Designing a minibinder against a putative pre-16S rRNA nuclease

The target is a bacterial putative pre-16S rRNA nuclease.

Target sequence: MTWRRRWLAIDLGDRRVGLAVSDPAGMIASPAGFVERRAGKRPPLTALLAKATELEAEGFIVGLPLDQQGEDTPRAEEARRLAQELTTRTGLPAELVDERFTTAAALRAVQAMEGTTRDRKGDVDALAATILLQHALRSMELRTDTAHGPEARNE

Starting binder sequence: MIEEKVEKLIDNFIKFFRGMHEERVKAFKRLLRRYAEELLKTGDLDEEKLYKDYEKITNSSWEPYEDIQLAALGYFLWRVKRLAEEEEEEEEQ

Every gain, loss or unchanged result described here is a computational estimate, and the structures too are predicted rather than measured.

Step 1 introduces p.Met20Glu, p.Asp67Val and p.Tyr75Phe into the binder. Predicted affinity is higher, and this design becomes the running best. On helix 4, Val67 trades aspartate's hydrogen bond to target His135 for packing against Gln134, His135 and Arg138. Phe75 loses the hydrogen bond to target Glu114 but stays against Pro31, Met113 and Leu127, while loop residue 20 makes no lasting contact. Nonpolar packing may suit these surfaces, though binder Tyr51 also gains a hydrogen bond to target Glu141.

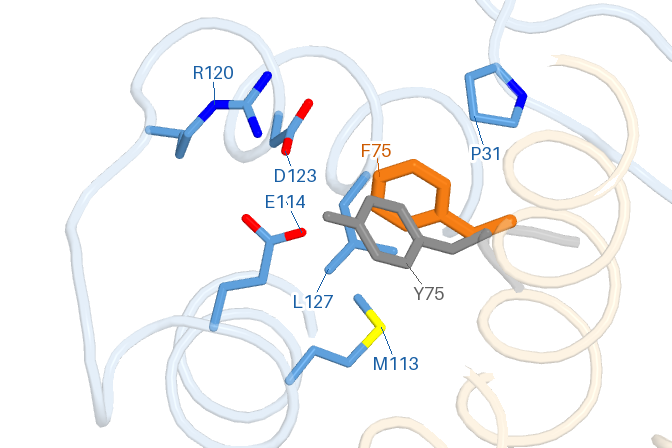
Binder p.Tyr75Phe, with the old side chain gray, the new one orange, and target residues including Pro31, Met113, Glu114 and Leu127 blue. Throughout, dashed lines are the polar contacts of just the one model drawn; some don't hold up in repeat predictions, and the text doesn't count them.

Step 2 tries p.Asp11Glu, p.Asn12Lys and p.Glu63Pro. The predicted effect is neutral, so the running best stands. Binder positions 11 and 63 hold no steady contact before or after, and Lys12 only grazes target Met113, whose backbone the asparagine hydrogen-bonded. That bond appears dispensable.

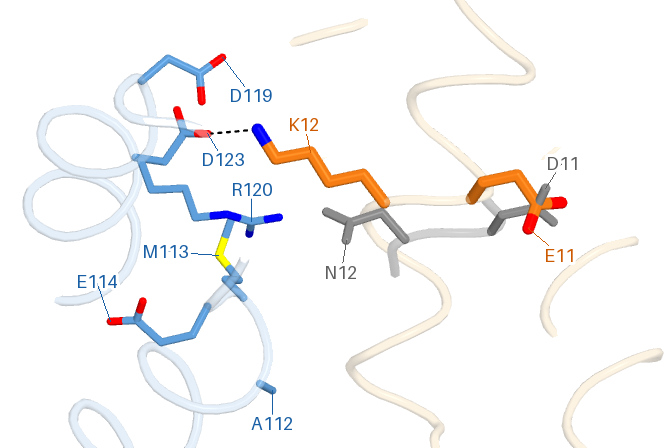
Binder p.Asn12Lys and p.Asp11Glu, shown with target Ala112, Met113 and Glu114.

Step 3 combines p.Phe13Tyr, p.Glu47Pro and p.Ala71Ile, which are predicted to weaken binding greatly and are discarded. The variant cannot be placed reliably on the target. In the running best, Phe13 meets target Met113, Glu47 meets Ile28, and Ala71 lies against Thr130 and Ile131. Isoleucine may crowd that spot, and proline may disturb helix 3.

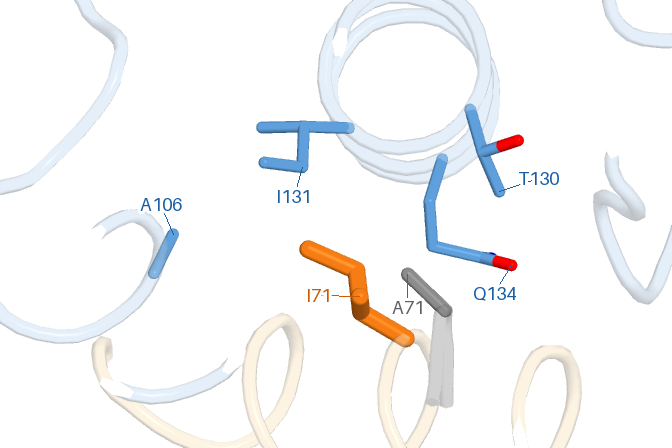
Binder p.Ala71Ile with target Thr130, Ile131 and Gln134.

Step 4 makes p.Pro64Asp, p.Gly74Met and p.Glu92Ala on helix 4. The predicted effect is positive, and all three are kept. Gly74 only skimmed target residues 28 to 31, whereas methionine rests against Ile28, plausibly adding hydrophobic contact. Position 64 still touches target Phe101, and 92 stays out of contact. The binder also shifts: its Glu47 hydrogen-bonds to target Ser30, Trp78 reaches target Ala126, and Arg82 forms a salt bridge with target Asp123. No single mutation can claim the gain.

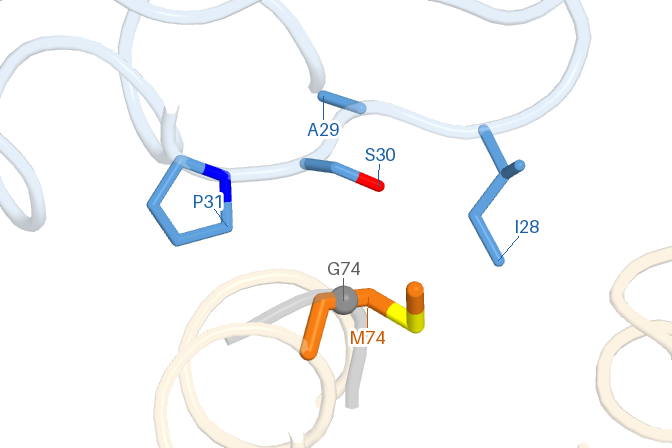
Binder p.Gly74Met with target Ile28, Ala29, Ser30 and Pro31.

Step 5 tests p.Asn12Met, p.Asp64Asn and p.Ile68Lys. Predicted affinity is far lower, with no dependable model of the complex, and the set is dropped. Binder Ile68 had nestled among target Phe101, Ala105 and Ile131. Burying a charge there is a likelier problem than altering the lighter contacts of binder positions 12 and 64.

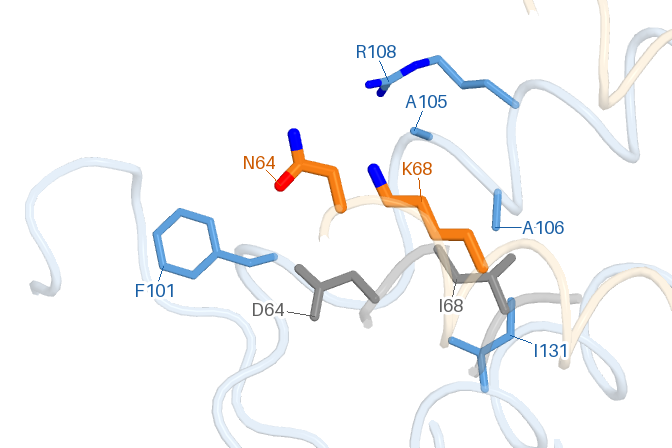
Binder p.Ile68Lys and p.Asp64Asn with target Phe101, Ala105 and Ile131.

Step 6 brings p.Ser61Ile, p.Trp62Glu and p.Leu70Ala. The predicted effect is strongly negative, so none is kept. In the binder's loop, position 61 remains unengaged and 62 loses target Arg138. Ala70 retains target Gln134 but falls short of Ile28, and binder Ile68 loses target Phe101 and Ile131. Thinner hydrophobic packing could explain the decline.

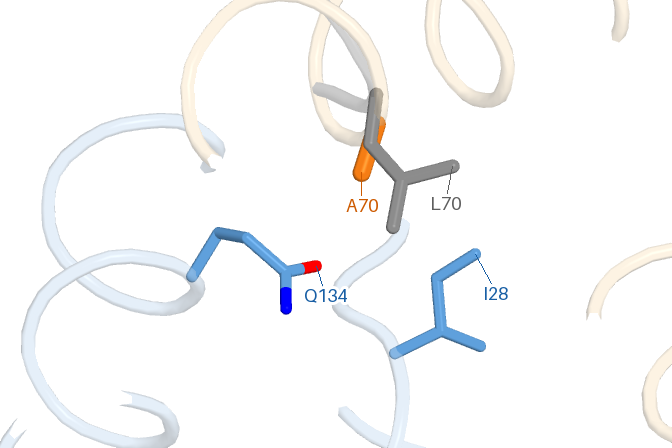
Binder p.Leu70Ala with target Ile28 and Gln134.

In step 7, p.Leu9Trp, p.Asp64Glu and p.Glu86Arg are predicted to weaken binding and are set aside. Binder Glu86 had formed a salt bridge with target Arg120, which arginine cannot replace. Position 64 also lets go of target Phe101, while 9 makes no steady contact either way. The charge reversal is a plausible cause.

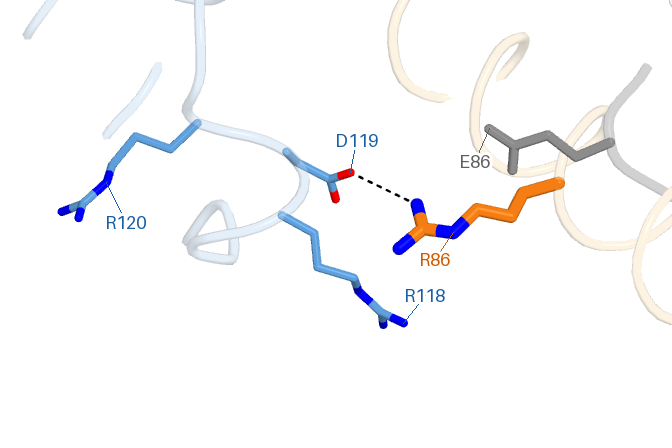
Binder p.Glu86Arg with target Arg118, Asp119 and Arg120.

Step 8 applies p.Leu9Ile, p.Leu70Ala and p.Arg79Phe. Predicted affinity falls sharply, and the running best stays. The variant's placement is uncertain, but the old contacts suggest two costs: alanine shortens the side chain that reached target Ile28, and phenylalanine cannot reproduce the salt bridge from binder Arg79 to target Asp123.

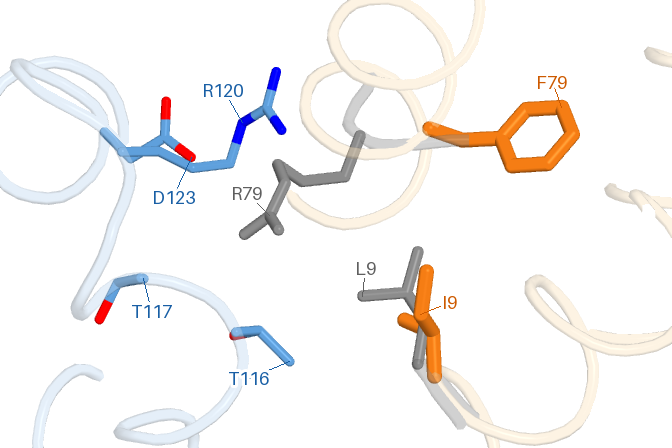
Binder p.Arg79Phe and p.Leu9Ile overlaid on the earlier design's pose, with target Arg120 and Asp123.

Step 9 joins p.Phe13Asn, p.Ala71Gly and p.Met74His. The predicted effect is very negative, no reliable arrangement emerges, and the set is rejected. The old side chains all made nonpolar contacts, with target Met113, Ile131 and Ile28 respectively. Their replacements probably cover these poorly, and glycine may also loosen helix 4.

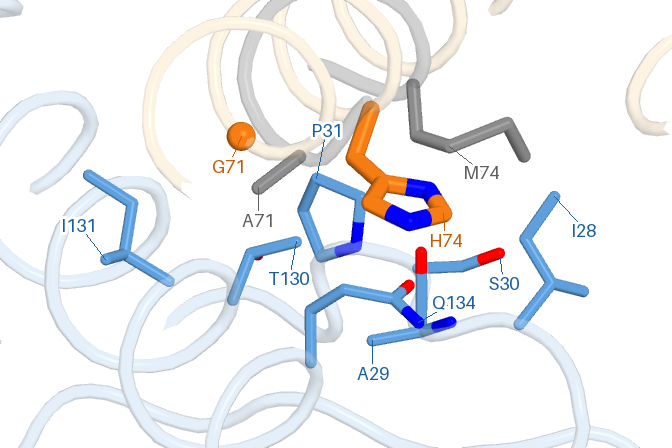
Binder p.Met74His and p.Ala71Gly superimposed on the earlier pose, with target Ile28, Thr130 and Ile131.

Step 10 substitutes p.Trp62Asp, p.Asp64Glu and p.Arg79Lys. Predicted affinity is about the same, and the running best is unchanged. Binder position 62 loses target Arg138, while Glu64 and Lys79 only brush target Phe101 and Asp123 respectively. The contacts do not readily explain this tolerance, though the retained positive charge at 79, or new packing of binder Arg82 against target Arg120, may help.

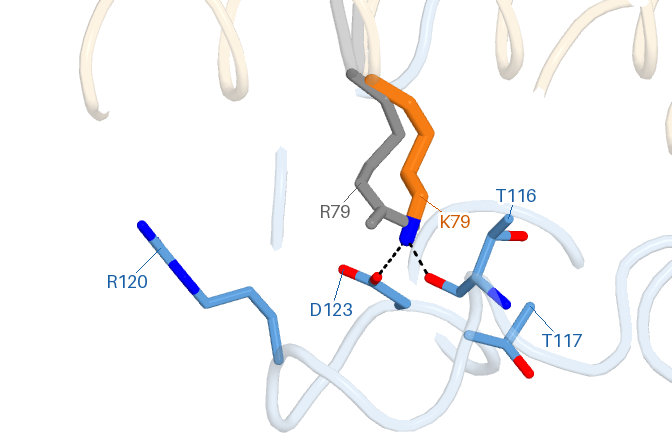
Binder p.Arg79Lys with target Thr116, Thr117, Arg120 and Asp123.

Step 11 introduces p.Asn12Asp, p.Phe13Trp and p.Leu50His. These are predicted to weaken binding severely and are not retained. With no trustworthy complex to inspect, one guess is that tryptophan is too bulky where binder Phe13 met target Met113. Binder Asn12 and Leu50 had only glancing contact with target Ala112 and Ile28.

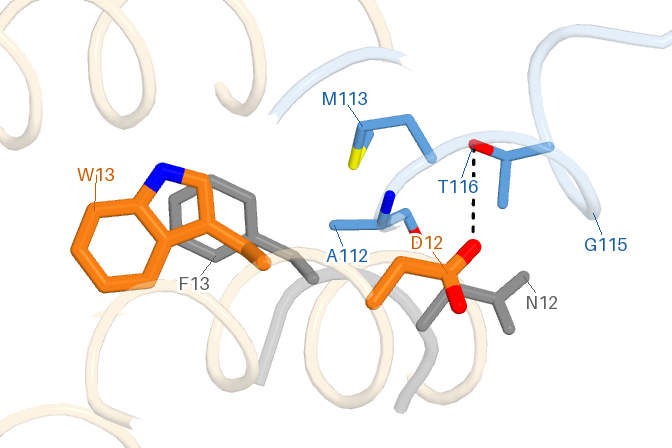
Binder p.Asn12Asp and p.Phe13Trp with target Ala112, Met113 and Thr116.

With p.Leu50Tyr, p.Leu70Lys and p.Arg79Gly in step 12, predicted affinity is much lower, and the variant, whose position on the target is unresolved, is dropped. Lysine puts a charge where binder Leu70 covered target Ile28, and glycine removes the side chain paired with target Asp123. Either could matter, as could the added bulk at 50.

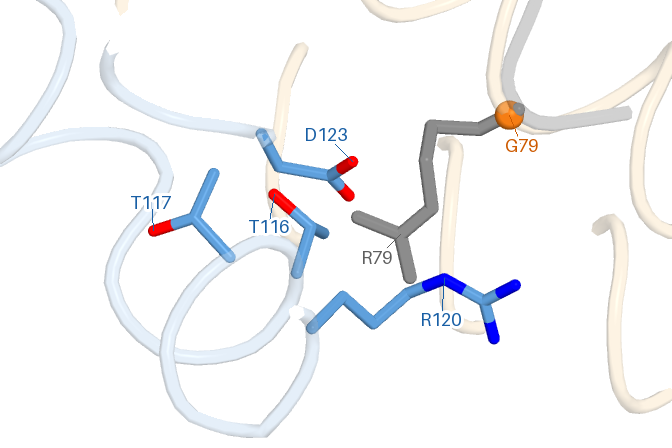
Binder p.Arg79Gly placed on the earlier pose, with target Arg120 and Asp123.

Step 13 tries p.Phe16Met, p.Ala71Phe and p.Arg79Trp. The predicted effect is heavily negative, and the running best holds. No bound geometry is convincing. A ring may not fit where binder Ala71 faced target Thr130 and Ile131, tryptophan offers target Asp123 no charge, and methionine may alter helix 1's packing against target Ala109 and Ala112.

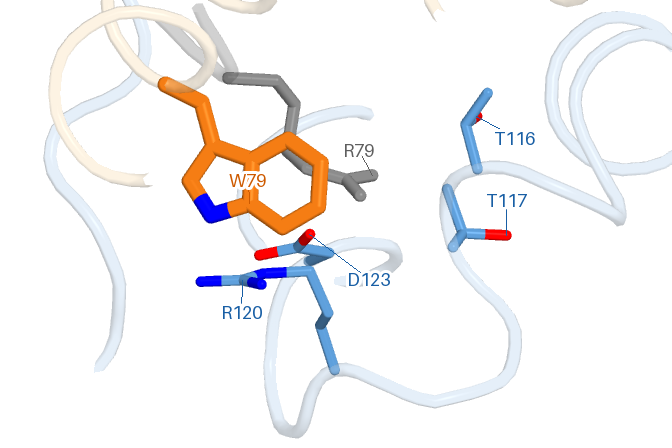
Binder p.Arg79Trp mapped onto the earlier pose, with target Thr117, Arg120 and Asp123.

Step 14 makes p.Trp62Pro, p.Val67Thr and p.Met74Gln. Predicted affinity drops steeply, so these are discarded. Binder positions 62 and 67 both lose target Arg138. Gln74 keeps target Ile28 and gains a hydrogen bond to Ser30, but binder Glu47 loses both those partners, and binder Tyr51 leaves target Met27. The new bond apparently cannot offset the wider losses.

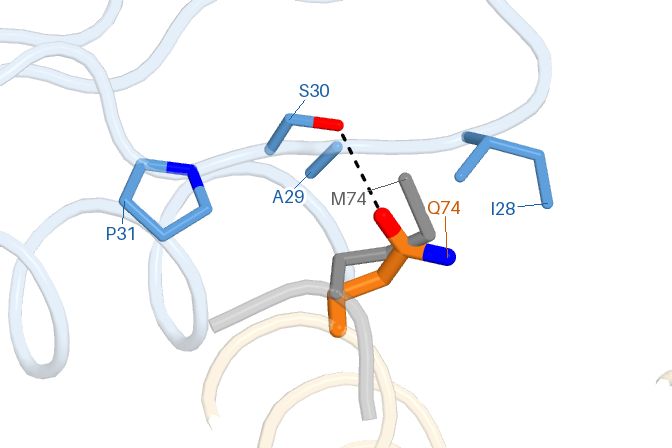
Binder p.Met74Gln with target Ile28, Ala29, Ser30 and Pro31.

Step 15 combines p.Lys26Asp, p.Glu47Gln and p.Ala72Leu. The set is predicted to strengthen binding and becomes the running best. Leu72 settles against target Leu127, which alanine scarcely reached. Gln47 keeps target Ile28 but loses the hydrogen bond to Ser30, binder Ile68 loses target Phe101, and position 26 on helix 2 has no lasting contact. Better hydrophobic filling or less negative charge near target Asp23 may be responsible.

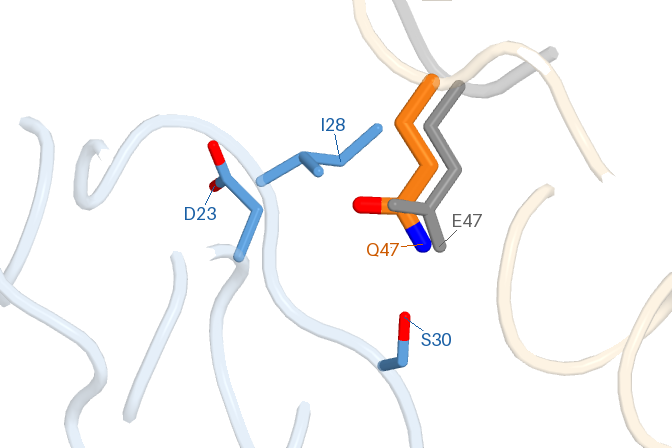
Binder p.Glu47Gln with target Asp23, Ile28 and Ser30.

Step 16 tests p.Phe16Leu, p.Asp64Lys and p.Trp78Arg. The predicted effect is strongly negative, and none is carried forward. Binder Trp78 had spanned target Pro31, Gly33, Asp123 and Ala126, whereas arginine keeps only Pro31. Leu16 and Lys64 still touch the target, so losing the broad ring seems the likeliest cause, although binder Ile68 also parts from target Ile131.

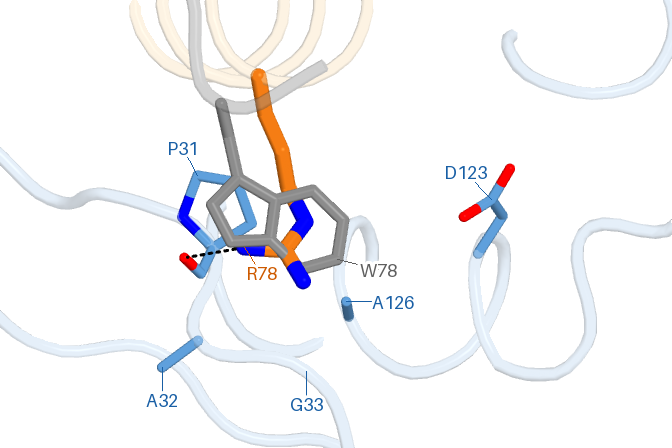
Binder p.Trp78Arg with target Pro31, Gly33, Asp123 and Ala126.

Step 17 applies p.Leu50Val, p.Trp62Glu and p.Arg79Leu. Predicted affinity is far lower, leaving the running best in place. Val50 gives up a faint contact with target Ile28, Glu62 loses target Arg138, and Leu79 cannot form the salt bridge to target Asp123. Since step 10 tolerates an acidic residue at 62, the lost charge at 79 is the stronger suspect.

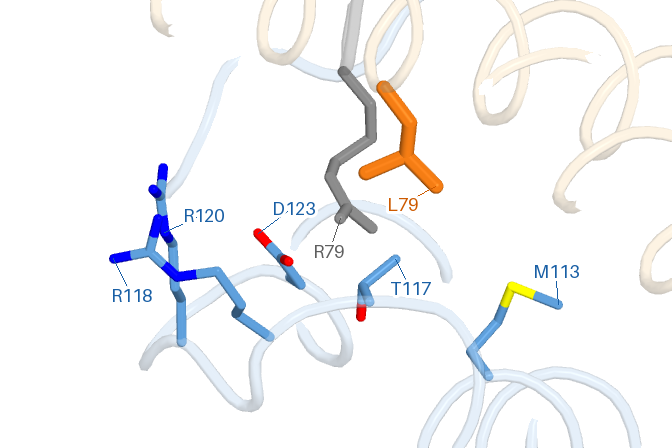
Binder p.Arg79Leu with target Met113, Thr117 and Asp123.

The best design overall comes from step 15 and carries the mutations of steps 1, 4 and 15. Its predicted affinity is far higher than the starting binder's, and its interface is modelled with confidence.

Final binder sequence: MIEEKVEKLIDNFIKFFRGEHEERVDAFKRLLRRYAEELLKTGDLDQEKLYKDYEKITNSSWEDYEVIQLALLMFFLWRVKRLAEEEEEEEAQ

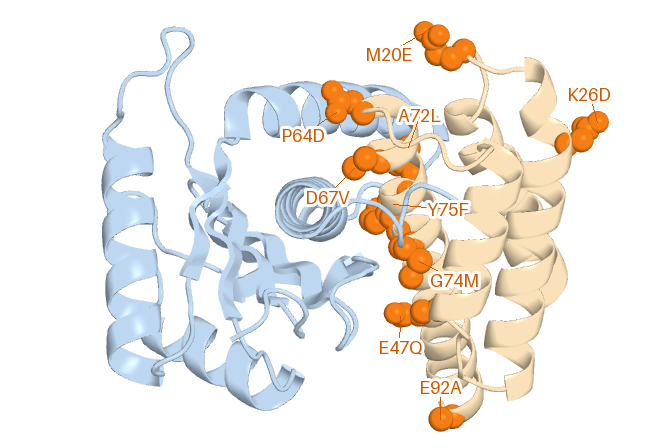
The whole final complex, with the target pale blue, the binder pale orange and side chains that differ from the start as orange spheres.

The predictions favor a largely nonpolar face on binder helix 4, although each preference is inferred from grouped mutations. Val67 lies against target Gln134, His135 and Arg138, while Ile68 and a small Ala71 meet target Ile131. Leu70 and Met74 cover target Ile28, Leu72 reaches target Leu127, and aromatic Phe75 and Trp78 share target Pro31. From the other helices, Phe13 and Phe16 cover target Met113, and Gln47 and Tyr51 meet target Ile28. Farther along helix 4, the predictions favor complementary charges: positive at 79 and 82 for target Asp123, and negative at 86 for target Arg120.

They disfavor charges at binder positions 68, 70 and 78, polar replacements at 13 and 74, a shortened side chain at 70, bulk or glycine at 71, and an uncharged residue at 79. Across these designs, preserving packing and salt-bridge charges appears to matter more to predicted affinity than keeping any one hydrogen bond.